Client: This site on a Pedobacter TonB C-terminal domain-containing protein mixes aromatic rings and methionines with charged and polar groups. How can a nanobody cover the greasy parts while satisfying the polar ones?

The target is: MKLLLTLLCTVICLTGLAQEKPQSDTTVYEFTVVQVMPKFKGGMKKFYEAVNANLQYPKGAKEAGIKGRVFLSFIVELDGRISNIKVDRKLGHGCDEAAIAAVQKTSFTEPAYYKDKPVRMLLNMPVGFGI

The starting nanobody is: QVQLVESGGGLVQAGGSLRLSCAASGSNLSLLNLGWYRQAPGKQRELVAAISTRGSTKYADSVKGRFTLSRDNAKNTVYLQMNSLKPEDTAVYYCNVVQMYLYWGQGTQVTVSS

Predicted structure:
Amino acid sequence: MKLLLTLLCTVICLTGLAQEKPQSDTTVYEFTVVQVMPKFKGGMKKFYEAVNANLQYPKGAKEAGIKGRVFLSFIVELDGRISNIKVDRKLGHGCDEAAIAAVQKTSFTEPAYYKDKPVRMLLNMPVGFGI
Amino acid sequence: QVQLVESGGGLVQAGGSLRLSCAASGSNLSLLNLGWYRQAPGKQRELVAAISTRGSTKYADSVKGRFTLSRDNAKNTVYLQMNSLKPEDTAVYYCNVVQMYLYWGQGTQVTVSS
Repeated sequence: MKLLLTLLCTVICLTGLAQEKPQSDTTVYEFTVVQVMPKFKGGMKKFYEAVNANLQYPKGAKEAGIKGRVFLSFIVELDGRISNIKVDRKLGHGCDEAAIAAVQKTSFTEPAYYKDKPVRMLLNMPVGFGI
Repeated sequence: QVQLVESGGGLVQAGGSLRLSCAASGSNLSLLNLGWYRQAPGKQRELVAAISTRGSTKYADSVKGRFTLSRDNAKNTVYLQMNSLKPEDTAVYYCNVVQMYLYWGQGTQVTVSS
């Protein structure tokens, strides 16, 4: 009796929970899982060009001959905006901040999709200075 | 400045195995989403297999169950183990960064004879 009432209450609660949208999904997907990758108008080459156009090589770093890559990771959001930019490997000398700023000025035109729904997706991007 | 160099190709009979290597200088491969691509004569380059920075993998349907990606961080190298090779696997194989364009290397030729 107690178990049957629990099951009936669970069924009713599940129906109510479905109405209250327990399906809010904050999951960040990897490119290996998604079915459709985020899109930039004109393709990923144009995305690189846009980031490079926004990139400001710090004067001090350039004068000191600092060359290399900043490695970023970030999330492409459900509306194609870029969020949660992290520096996975620094170059230093102001380059890390310049790379973040350059990427912050861009967005994707479409998000990633999994099972026909837009999803948040992690991307990794090297950003070059003096190379 | 990231130089990706492919190696390990060769001539092998159908049903045989090869292991391809993708090595880098100037950068840590563990920070890159890497893919193996192939291009047969007269065909477009296609993604064959990819590995994420977290080690998750993805394979083209034509190679699932036969090809295995792995990463050796100590050697800064990514491997493509190719088993049960078929003549249609004949191509030049390239490694590159997935989604984030880099220059293509020279590749490594894989030839599978009947």

Consultant: Structures and binding outcomes here are all predictions from modeled interfaces, not measurements. Numbering is sequential along each chain, not an antibody scheme. Residues belong to the binder unless marked as the target's. Each variant is compared with the baseline, the best design so far.

Client: What is the expected effect of tyrosine in place of Asn33 and threonine in place of Ile51?

Consultant: Binding is expected to fall sharply. Asn33, in CDR1, touches target Phe31 and hydrogen-bonds to target Asn124, where a ring may not fit. The variant has no reliable pose, so that is inference.

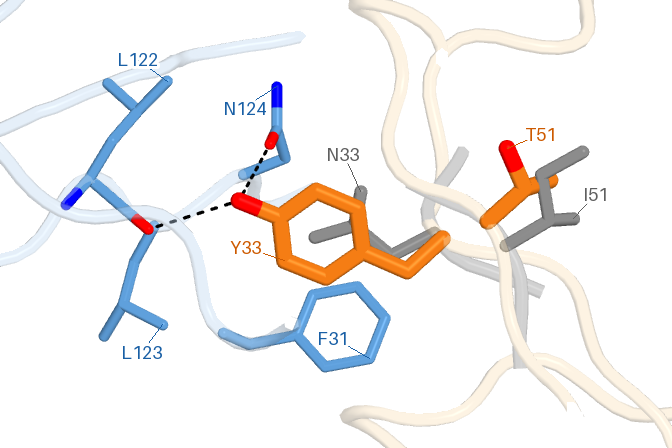
Tyr33 and Thr51 with target Phe31 and Asn124; old side chains are gray, new ones orange and target residues blue. Each close-up shows one of several predicted models, with close polar atoms joined by dashes; only those that persist from model to model count as bonds in the text.

Client: Which way does binding move with tyrosine in place of Ala50 and valine in place of Ile51?

Consultant: Far downward, as modeled. In CDR2, Tyr50 keeps alanine's contact with target Phe31 and adds target Thr32, while position 51 stays peripheral. CDR3 loses target Met37, Met44 and Met125, so the bulk may shift the binder.

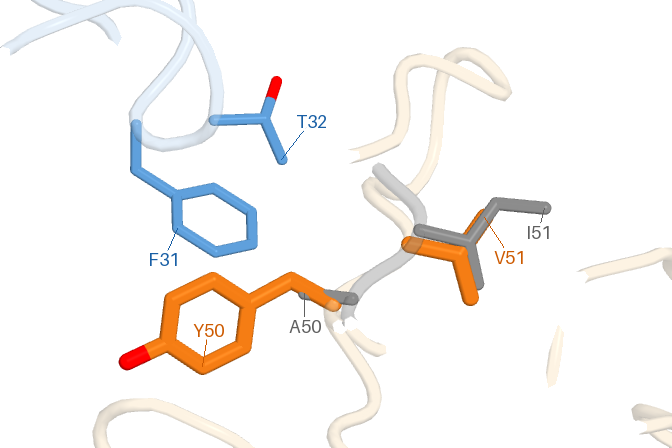
Tyr50 and Val51 with target Phe31 and Thr32.

Client: Is binding lost with valine in place of Ser52 and lysine in place of Ser56?

Consultant: Yes, predicted binding declines steeply, and no dependable pose emerges. These CDR2 serines hydrogen-bond to target Glu30 and Thr32 respectively, and neither replacement offers a small hydroxyl.

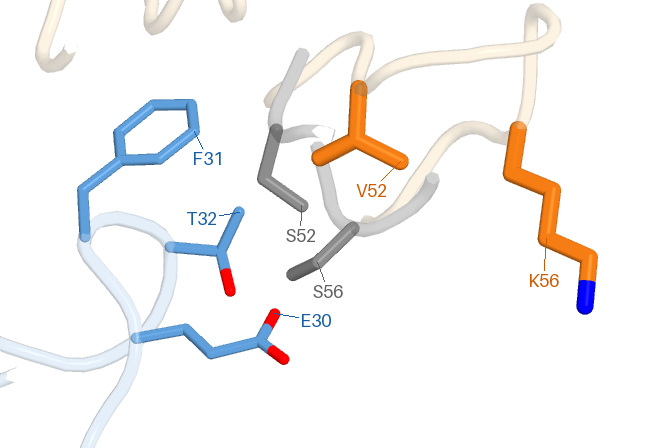
Val52 and Lys56 with target Glu30, Phe31 and Thr32.

Client: Judge glutamate in place of Leu32 with alanine in place of Thr53: does binding drop?

Consultant: Yes, it is predicted to drop. Leu32 rests on target Phe71 and Pro126, which glutamate only grazes, plausibly because charge suits that greasy patch poorly. Ala53 also gives up threonine's contact with target Asn124.

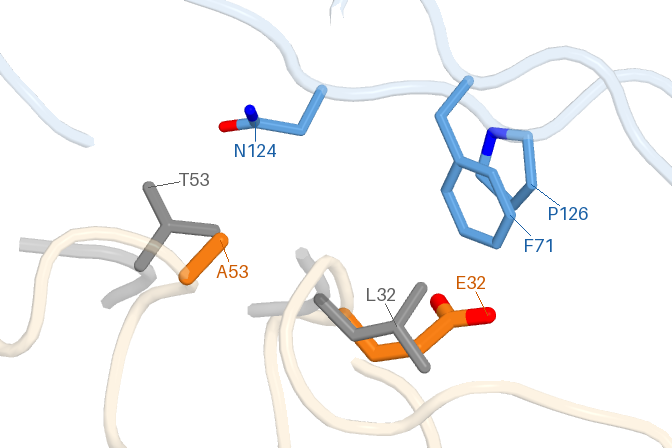
Glu32 and Ala53 with target Phe71, Asn124 and Pro126.

Client: Is affinity lost with arginine in place of Leu31 and tyrosine in place of Leu102?

Consultant: Yes, computed affinity falls. Arg31 hydrogen-bonds to the backbone of target Asp88 but abandons leucine's packing against target Phe71 and Arg89, probably a poor trade. Tyr102, in CDR3, only brushes target Tyr48.

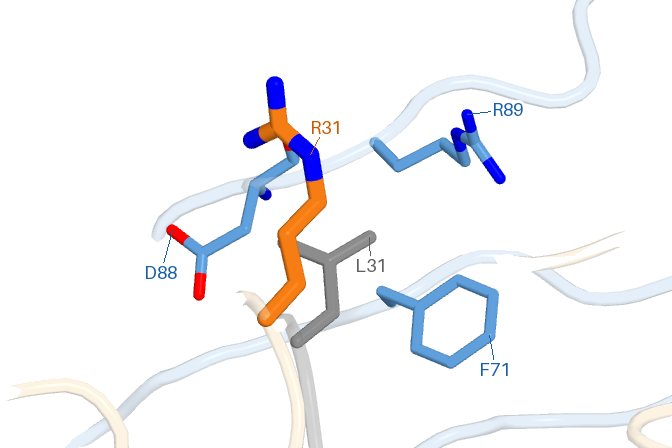
Arg31 with target Phe71, Asp88 and Arg89.

Client: What should I expect from lysine in place of Asn33 and serine in place of Thr57?

Consultant: Much weaker predicted binding, without a trustworthy pose. Thr57 hardly meets the target, so suspicion falls again on losing Asn33, whose short amide pairs with target Asn124.

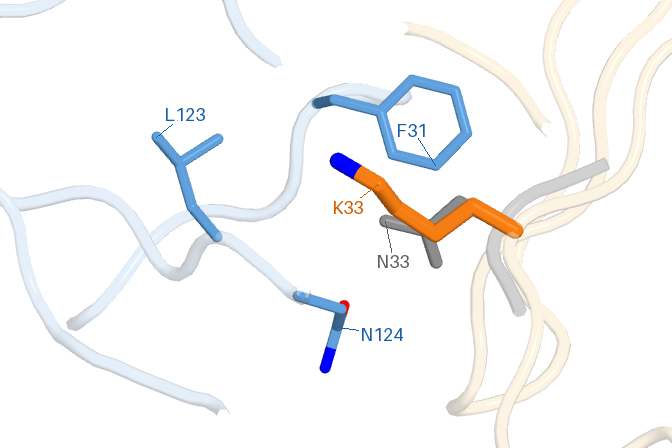
Lys33 with target Phe31, Leu123 and Asn124.

Client: Where does binding go with tyrosine in place of Ile51 and phenylalanine in place of Tyr101?

Consultant: It stays about flat in the model, so the baseline stands. Position 51 still just skims target Phe31. Phe101 lets go of target Tyr48, suggesting that contact is dispensable or offset by new ones elsewhere.

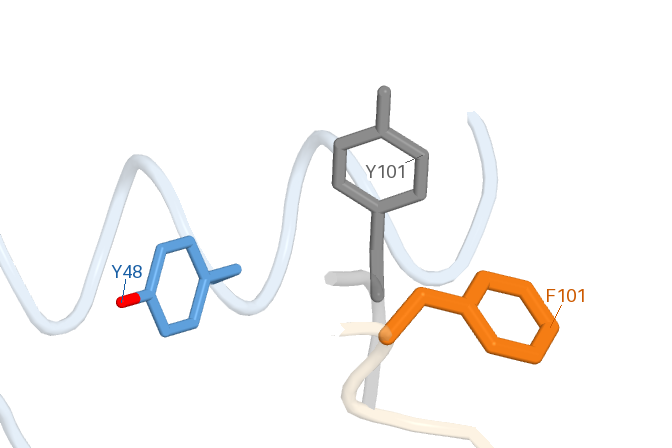
Phe101 with target Tyr48.

Client: Does binding suffer with serine in place of Leu31 and methionine in place of Tyr101?

Consultant: Yes, a decline is predicted. Ser31 keeps target Phe71 but seems too short to reach target Arg89, and Met101 leaves target Tyr48. Since the previous variant tolerates that departure, serine is the likelier cause.

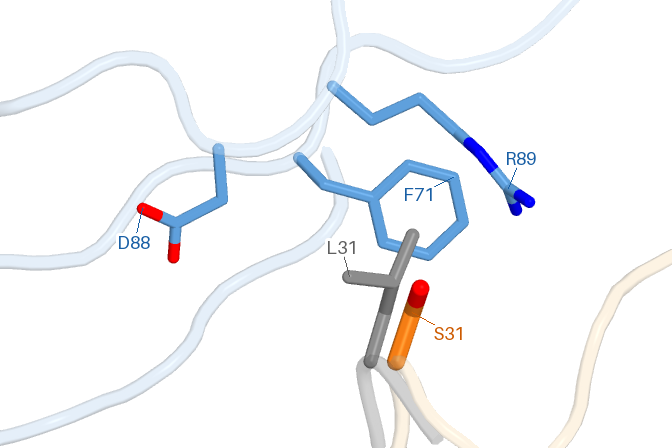
Ser31 with target Phe71, Asp88 and Arg89.

Client: Judge asparagine in place of Val98 with leucine in place of Gln99: does binding drop?

Consultant: Yes, modeled binding drops. In CDR3, Asn98 still meets target Phe31, but a polar amide may suit that ring less than valine does. Leu99 retains target Met37 while losing target Leu123.

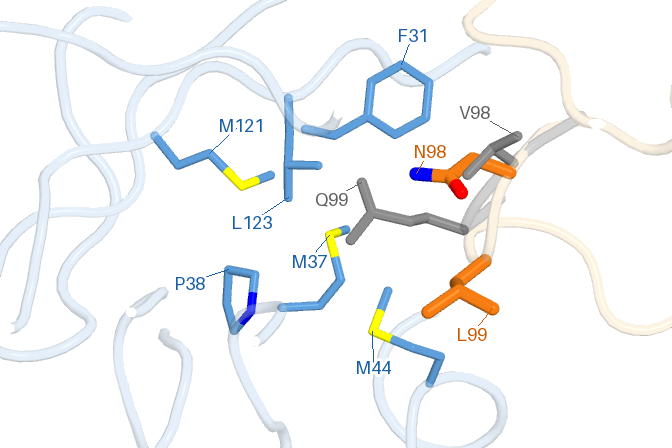
Asn98 and Leu99 with target Phe31, Met37 and Leu123.

Client: Is affinity lost with arginine in place of Leu32 and glutamate in place of Arg54?

Consultant: Yes, the predicted loss is large and the pose uncertain. Arginine would bring charge to target Phe71 and Pro126, while Glu54 would face the like charge of target Glu30, which Arg54 contacts. Either could be responsible.

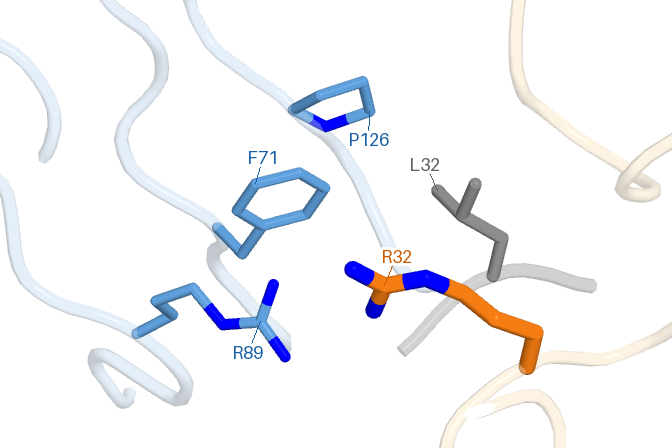
Arg32 with target Phe71, Arg89 and Pro126.

Client: What is the expected effect of methionine in place of Thr57 and arginine in place of Val98?

Consultant: Binding is expected to diminish, despite a new salt bridge between Arg54 and target Glu30. Met57 makes no lasting contact. Arg98 still touches target Phe31, again hinting that this ring prefers a nonpolar neighbor.

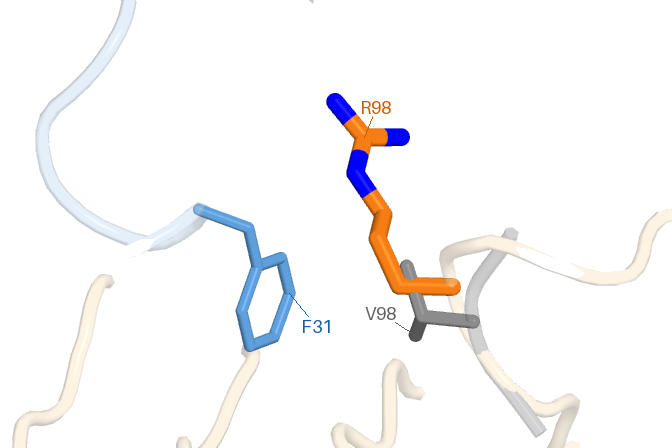
Arg98 with target Phe31.

Client: Which way does binding move with valine in place of Asn28 and phenylalanine in place of Gln99?

Consultant: Upward, by prediction, and this becomes the baseline. Asn28, in CDR1, only grazes target Arg89, whereas valine settles on target Phe71. Gln99 meets target Met37 and Leu123; phenylalanine spans target Phe31, Met37 and Met44. Both plausibly bury more greasy surface, so neither gets sole credit.

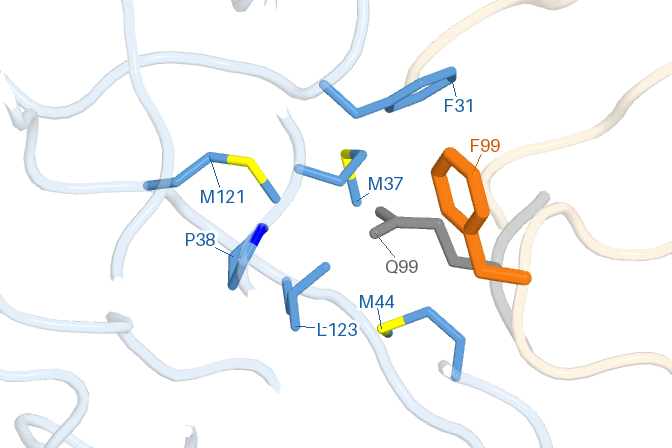
Phe99 with target Phe31, Met37 and Met44.

Client: Is binding lost with phenylalanine in place of Leu31 and glutamine in place of Arg54?

Consultant: No, predicted binding is roughly preserved, and the baseline stays. The new ring adds target Asp88 to leucine's contacts, and Gln54 still touches target Glu30. A packing gain might mask the cost of losing arginine's charge.

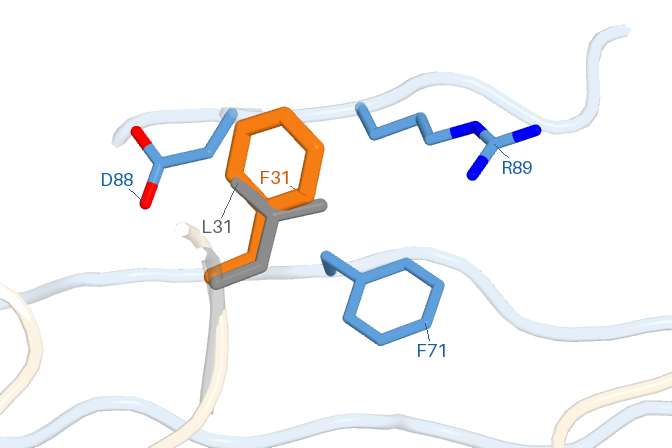
Binder Phe31 with target Phe71, Asp88 and Arg89.

Client: Judge tyrosine in place of Leu31 with valine in place of Leu34: does binding drop?

Consultant: No, it is predicted to climb, and both edits join the baseline. Tyr31 covers target Phe71 and Arg89 and adds target Asp88; a ring with a polar tip plausibly suits this partly charged patch. Neither residue at 34 holds a target contact, though an indirect effect is possible.

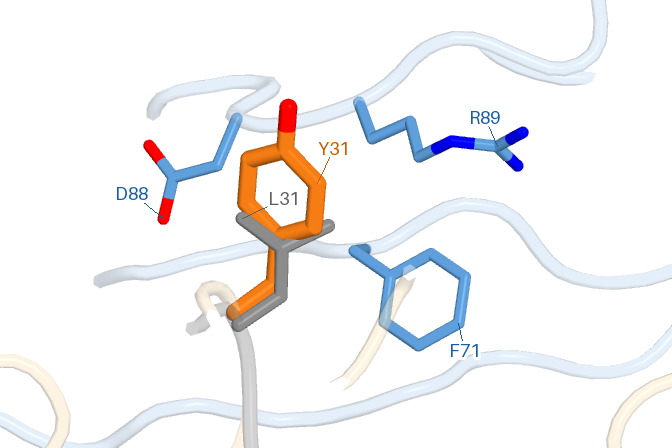
Tyr31 with target Phe71, Asp88 and Arg89.

Client: Is affinity lost with glutamine in place of Tyr31 and glutamate in place of Ser56?

Consultant: Yes, modeled affinity falls. Gln31 hydrogen-bonds to target Arg89 but loses target Asp88 and offers no ring. Glu56 forfeits serine's hydrogen bond to target Thr32 and sits against target Glu30, where repulsion is likely.

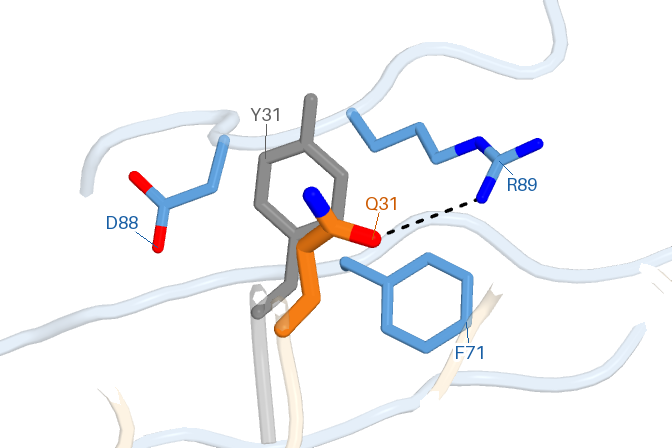
Gln31 with target Phe71, Asp88 and Arg89.

Client: What should I expect from asparagine in place of Phe99 and aspartate in place of Leu102?

Consultant: Little change in predicted binding, so neither is kept. Asn99 retains only target Met37 of the ring's hydrophobic partners, adding a backbone hydrogen bond to target Tyr48. Asp102 loses leucine's contact in this baseline with target Pro126. The contacts don't explain why this costs so little.

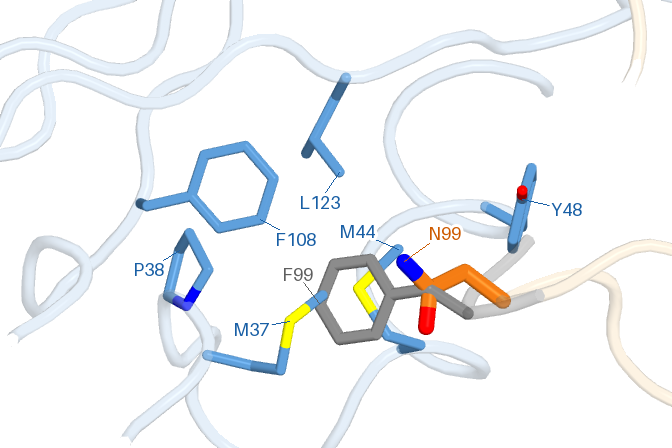
Asn99 with target Met37, Met44 and Tyr48.

Client: Where does binding go with aspartate in place of Tyr101 and phenylalanine in place of Leu102?

Consultant: Upward in the model, and both are kept. Tyr101 by now only brushes target Tyr48, and aspartate makes no stable contact. Phe102 trades target Pro126 for target Met44, Lys45 and Tyr48, while Met100 takes over that proline. The ring lying against this helix probably helps, though it is not tested alone.

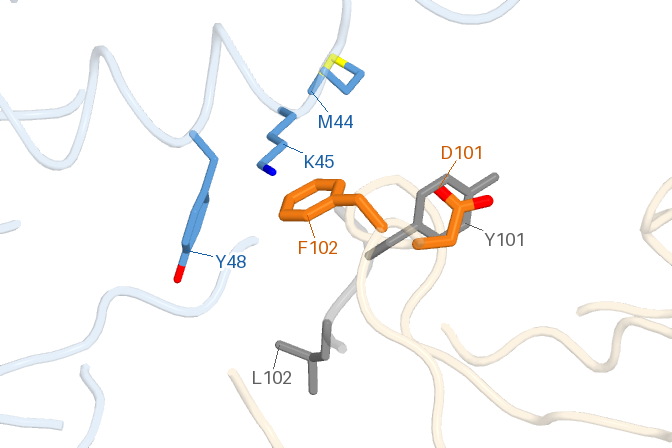
Phe102 and Asp101 with target Met44, Lys45 and Tyr48, the old binder overlaid on the new pose.

Client: Which design is best overall?

Consultant: That last variant, predicted to bind far better than the start, with a confidently modeled interface. It carries Val28, Tyr31, Val34, Phe99, Asp101 and Phe102.

Its sequence is: QVQLVESGGGLVQAGGSLRLSCAASGSVLSYLNVGWYRQAPGKQRELVAAISTRGSTKYADSVKGRFTLSRDNAKNTVYLQMNSLKPEDTAVYYCNVVFMDFYWGQGTQVTVSS

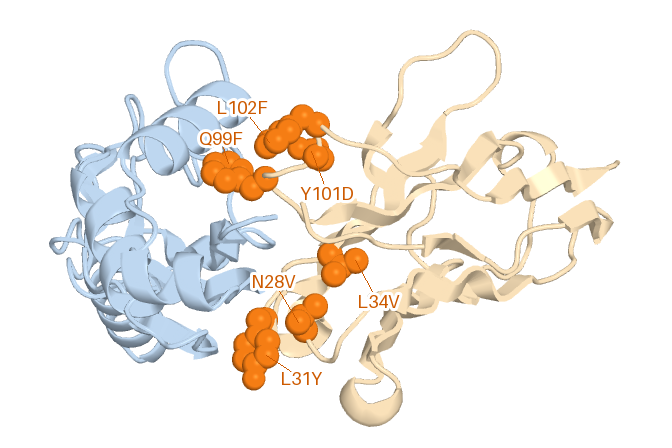
The final complex, with the target pale blue, the binder pale orange and side chains differing from the start as orange spheres.

Client: So what does this target want from a binder?

Consultant: The predictions favor broad hydrophobic cover around a compact polar core, though paired edits leave individual contributions uncertain. In CDR1, they favor Val28 and Leu32 on target Phe71, with Tyr31 extending to target Asp88 and Arg89. In CDR3, they favor Val98 on target Phe31, Met100 on target Tyr48 and Pro126, and Phe102 against the helix. Phe99 suits the target's methionines, although a ring there is not essential.

The core keeps Ala50 small beside target Phe31, with Asn33, Ser52 and Ser56 hydrogen-bonding to target Asn124, Glu30 and Thr32 respectively. The predictions argue against enlarging these residues, putting charge at 32 or 98, using small or flexible polar side chains at 31, and placing acids beside target Glu30.